Engineer: FliS, a flagellar secretion chaperone from Bacillales, presents helices on which hydrophobic patches lie beside charged side chains. A binder has to cover the former while accommodating the latter.

The target sequence: MIGGNSVNPSEIYQRNQVTTARPEELTLMLYNGGIKFLQQAKAAIDKKDIAKAHSHITRVQDIVTELMVTLNMDYEISKTILPLYEYMKRRLIEANMAKDSEILNEIEGMFQELRTTWAQAMKQAKSV

The starting minibinder, 64 residues long: MNLSPKNFTKKEARESIEELKKIKDPEELELIAPEGRDPDSPEAQEKSERTKRFIKRFFGLEEE

Folding the sequences together gives this model.
Amino acid sequence: MIGGNSVNPSEIYQRNQVTTARPEELTLMLYNGGIKFLQQAKAAIDKKDIAKAHSHITRVQDIVTELMVTLNMDYEISKTILPLYEYMKRRLIEANMAKDSEILNEIEGMFQELRTTWAQAMKQAKSV
Amino acid sequence: MNLSPKNFTKKEARESIEELKKIKDPEELELIAPEGRDPDSPEAQEKSERTKRFIKRFFGLEEE
């Protein structure tokens, strides 16, 4: 038996997962992606691979931009969230300029807290 | 007085996170999702589809 999972079937399942995802699931995917690339950026900084560090940090900036662009600003809580995302994006730019892993640690911590909050709320919503 | 310009502080960012962590009500969670209270609105559907395209492109899952 050859592995069971080929790239094509797994890709189809992952694409369908995104296509049918609810909005809160999409947000969770963005948070997970941010954490992944922050960890990769820190590893690149440790190896002094400045080009990869820049690339990974820029990808996290893109994730934050997508989170900001899709906020519905008609809601009061979004007025709290938008400045938070703006702070995170600003600190990512600063971390990229200085190649500062401590700033990346700060932002990763924020992503982790948001992810945990989101995942817990999704479990509560599914129980009803 | 102090109308903090565009430099949202680390303290303010921490306070925002603590406020968000208090969200336990699924109804409040829907307020910050692109679909919000009106998932059938054209704007909500467009934002959701935009993010789906972003994720597919970002992770190499796009098909033509």

Analyst: Every structure and binding outcome here is a computational prediction, not a measured result.

Engineer: The first round is Ile32Leu in binder helix 2, where isoleucine contacts target Ile77, Ile81 and Trp118. What happens?

Analyst: It ties with the start, which remains the current lead. Leucine reaches the same three residues, suggesting either shape fits.

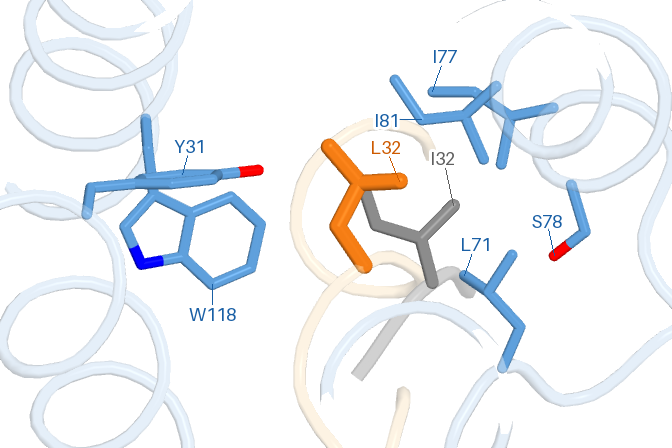
Ile32Leu near target Ile77, Ile81 and Trp118, with the old side chain gray, the new one orange and target residues blue. Dashes in these pictures mark polar contacts in a single prediction; a bond that most other predictions lack is treated as absent in the text.

Engineer: And Leu29Ile? This helix 2 leucine rests against target Trp118 and Ala121.

Analyst: The score is essentially unchanged. Isoleucine keeps only Ala121, though new contacts elsewhere may compensate.

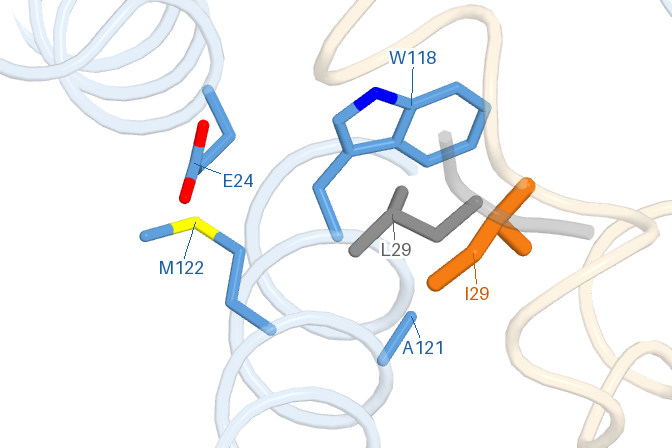
Leu29Ile beside target Trp118 and Ala121.

Engineer: Leu31Ala shortens a helix 2 side chain lying on target Tyr75.

Analyst: It comes out level. Alanine still touches Tyr75 and adds a hydrogen bond between its backbone and that of target Asn72, so bulk seems dispensable.

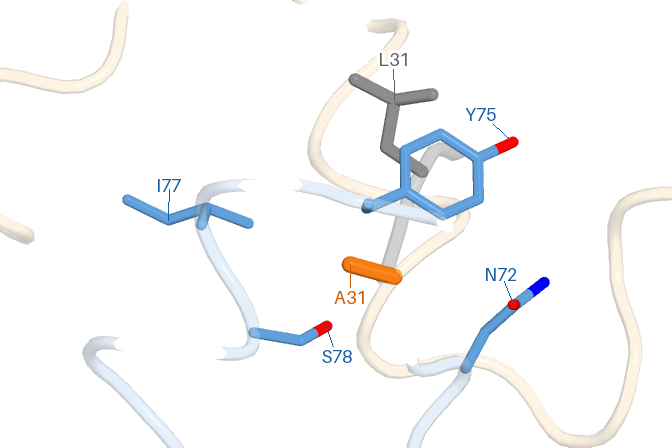
Leu31Ala with target Asn72 and Tyr75.

Engineer: What about Glu19Ser in helix 1, where glutamate grazes target Thr80?

Analyst: Neither superior nor inferior. Serine has no lasting target contact, consistent with a peripheral position.

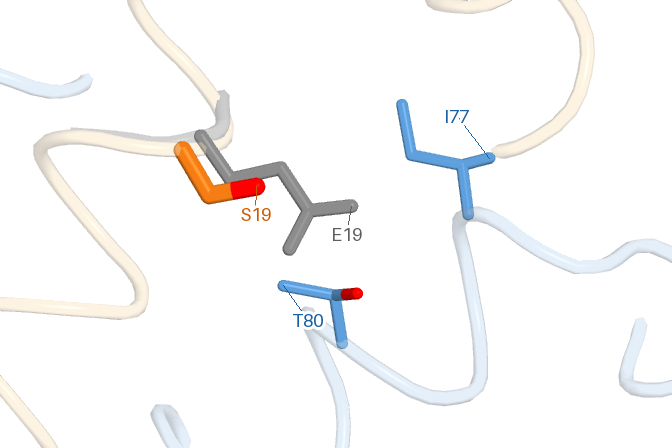
Glu19Ser near target Ile77 and Thr80.

Engineer: Lys10Asn replaces a helix 1 lysine that contacts target Tyr87 and Glu106.

Analyst: That is a tie. Asparagine gives up the packing but hydrogen-bonds to Glu106, perhaps an even trade.

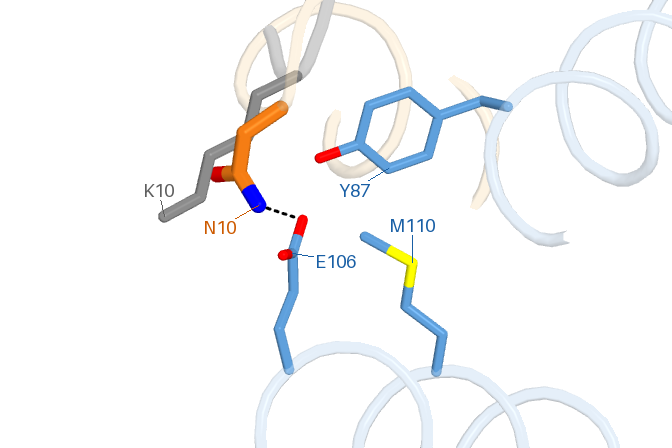
Lys10Asn with target Tyr87 and Glu106.

Engineer: How does Thr9Phe fare? This loop threonine brushes target Tyr87.

Analyst: It is inferior by the score. The binder cannot be placed reliably, so there are no trustworthy contacts to explain why.

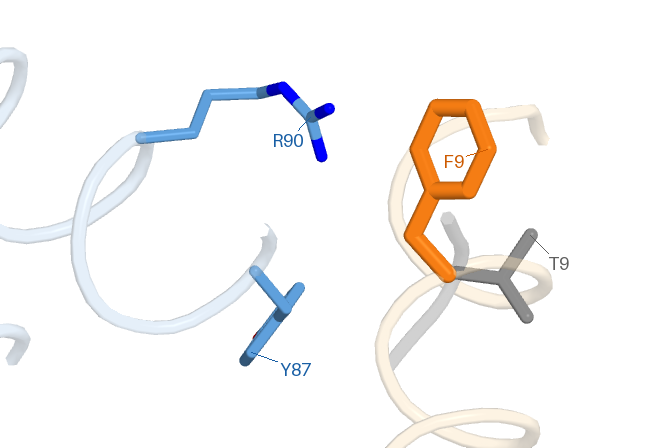
Thr9Phe near target Tyr87 and Arg90.

Engineer: Leu31Met returns to the helix 2 leucine on target Tyr75.

Analyst: The score holds steady, and the start is still the current lead. Methionine also touches Tyr75, a contact that apparently tolerates several nonpolar shapes.

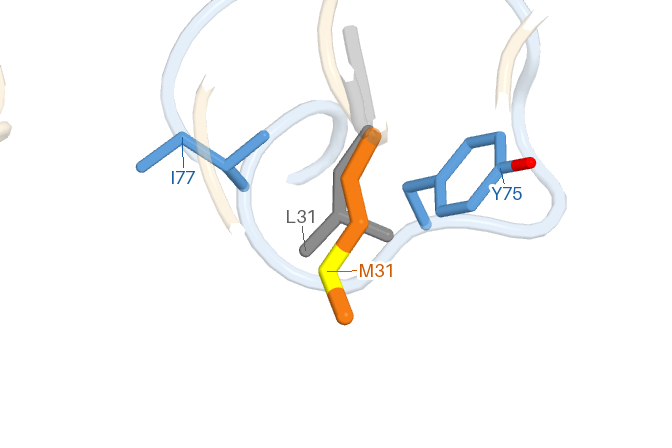
Leu31Met beside target Tyr75 and Ile77.

Engineer: And Glu35Gly, in the loop after helix 2, where glutamate lies against target Pro23?

Analyst: Superior by the score, it becomes the current lead. Glycine only skims Pro23, while binder Leu20, Pro26 and Leu31 gain contacts with target Thr80, Ala121 and Ile77, respectively. Binder Pro34 leaves Pro23, and binder Arg37 loses its backbone hydrogen bond to target Tyr75. A more flexible loop may let the neighboring helices settle.

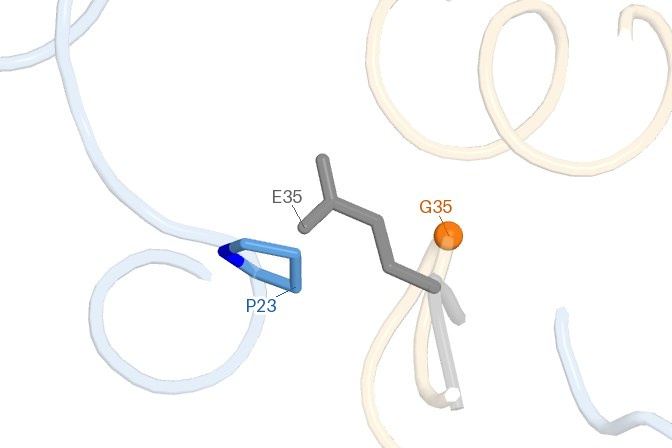
Glu35Gly next to target Pro23.

Engineer: Phe58Tyr adds a hydroxyl to a helix 3 ring contacting target Phe37, Arg59 and Ile63.

Analyst: It matches the current lead and is not kept. Tyrosine retains Arg59 and hydrogen-bonds to target Asp62, possibly offsetting the lost hydrophobic contacts with Phe37 and Ile63.

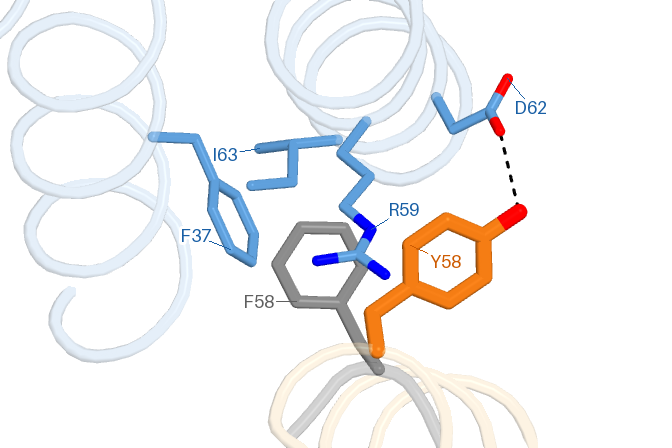
Phe58Tyr among target Phe37, Arg59, Asp62 and Ile63.

Engineer: What of Phe8Lys? This loop phenylalanine sits on target Pro83 and Tyr87, with a backbone hydrogen bond to target Arg90.

Analyst: There is no real change, so phenylalanine stays. Lysine finds no stable partner, but binder Thr9 picks up Tyr87 and binder Ser16 reaches target Thr80, which may cover the loss.

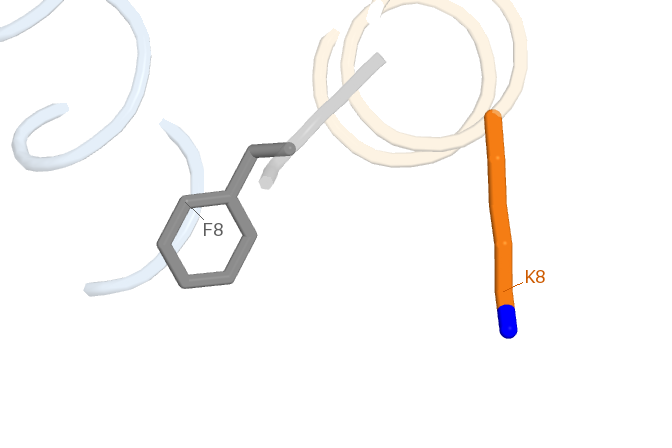
Phe8Lys, with the old binder laid onto the new pose and no target residue close enough to draw.

Engineer: Arg50Leu replaces a helix 3 arginine that forms a salt bridge with target Glu66.

Analyst: By the score, the variant is inferior. Leucine hardly reaches Glu66 and cannot pair with its charge, which probably explains the drop.

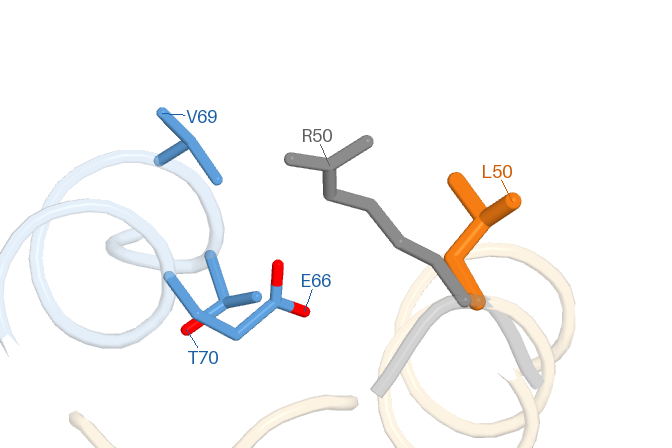
Arg50Leu near target Glu66, Val69 and Thr70.

Engineer: And Arg37Gly? In the current lead, this loop arginine has no persistent target contact.

Analyst: This edit is superior by the score and is carried forward with Glu35Gly. Glycine makes only glancing contact with target Tyr75, too little to explain the gain. Added loop freedom is one possibility.

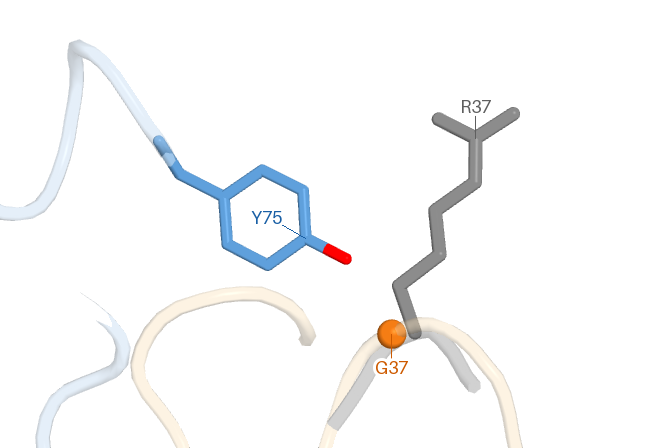
Arg37Gly beside target Tyr75.

Engineer: Ile55Arg changes a helix 3 isoleucine touching target Val18, Leu26, Met29 and Leu30.

Analyst: The result is far inferior by the score. Arginine keeps only Met29 and Leu30. Binder Lys52 also loses its packing against target Val18 and Thr19, as does binder Thr51 against target Glu66. A long, charged side chain probably suits this hydrophobic patch poorly and disturbs its neighbors.

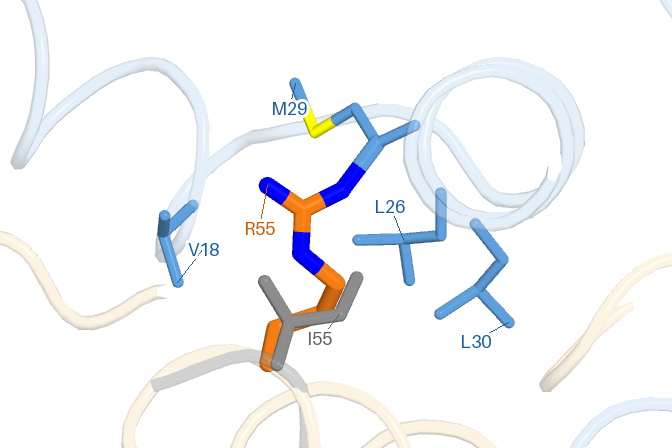
Ile55Arg among target Val18, Leu26, Met29 and Leu30.

Engineer: How about Glu62Gln in the binder's tail, where glutamate lightly touches target Arg15?

Analyst: It scores about the same and is set aside. Glutamine touches Arg15 just as lightly, so the charge seems to matter little here.

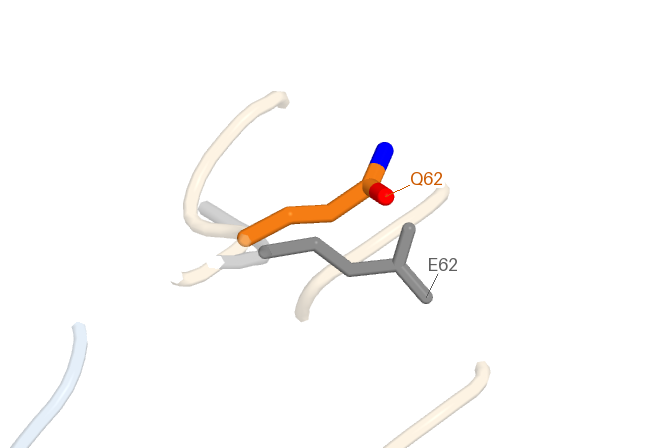
Glu62Gln, with no target residue near enough to draw.

Engineer: Phe58Ile revisits the helix 3 ring on target Phe37, Arg59 and Ile63. In the current lead, this residue also has a backbone hydrogen bond to Arg59.

Analyst: It is superior by the score and joins the current lead. Isoleucine keeps all three packing partners without that bond, and binder Thr51 gains a backbone hydrogen bond to target Glu66. A compact, branched side chain may fit here better than either aromatic ring.

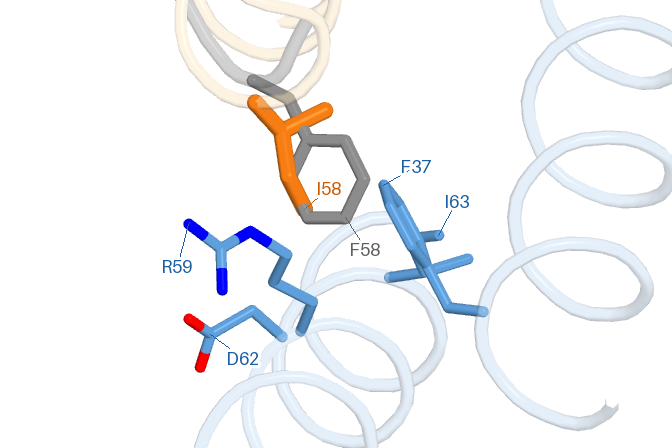
Phe58Ile among target Phe37, Arg59, Asp62 and Ile63.

Engineer: And Ile17Leu in helix 1, where isoleucine meets target Leu84, Met110 and Glu113?

Analyst: Leucine proves superior by the score and is kept. It holds those contacts and adds target Leu114, suggesting its branching reaches further into the hydrophobic surface. Elsewhere, binder Lys10 gains a salt bridge with target Glu106, while binder Phe8 loses target Tyr87.

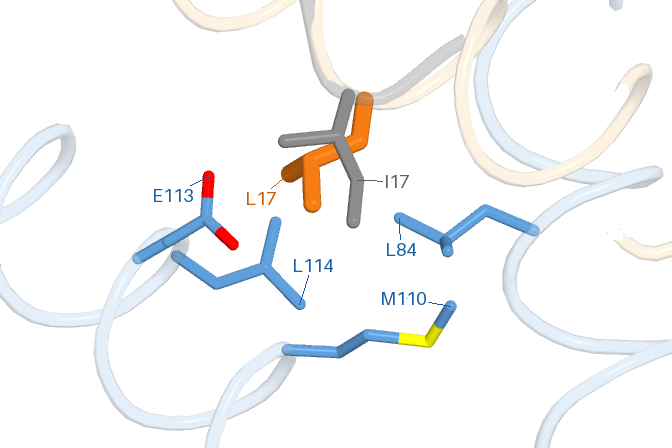
Ile17Leu with target Leu84, Met110, Glu113 and Leu114.

Engineer: Which design ranks highest overall?

Analyst: The one carrying Glu35Gly, Arg37Gly, Phe58Ile and Ile17Leu. It is far superior to the start by the score, and its interface is predicted with confidence.

Its sequence: MNLSPKNFTKKEARESLEELKKIKDPEELELIAPGGGDPDSPEAQEKSERTKRFIKRIFGLEEE

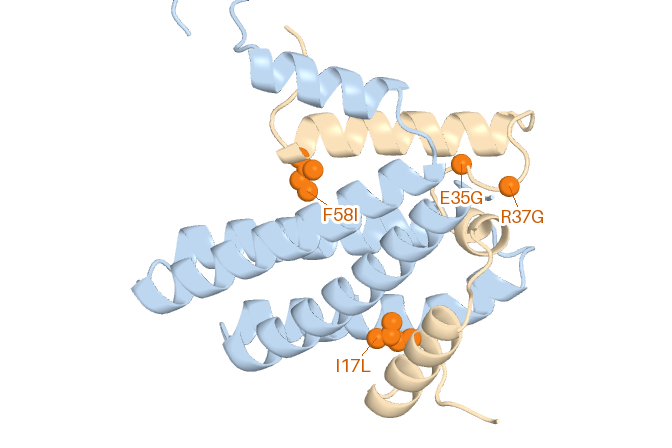
The whole final complex, with the target pale blue, the binder pale orange and side chains that differ from the start as orange spheres.

Engineer: So what does this target want from a binder?

Analyst: The predictions favor two hydrophobic contact regions. In one, binder Leu17 meets target Leu84, Met110 and Leu114, while binder Leu20 and Ile32 cover target Ile77 and Ile81. Leucine is preferred to isoleucine at position 17, whereas either serves at 29 and 32. In the other, binder Ile55 covers target Val18, Leu26, Met29 and Leu30, with binder Phe54 and Phe59 nearby and isoleucine preferred to either ring at 58.

Around these regions, the modelled interface pairs opposite charges: binder Arg50 with target Glu66, binder Arg14 and Lys21 with target Glu113, and binder Glu63 with target Arg15. Of those pairs, only the first is tested by an edit. The predictions also favor glycine at binder loop positions 35 and 37, and tolerate the substitutions tried at 8, 10, 19, 31 and 62.

They argue against phenylalanine at binder position 9, against trading the salt bridge at 50 for leucine, and most strongly against placing arginine in the hydrophobic contact at 55.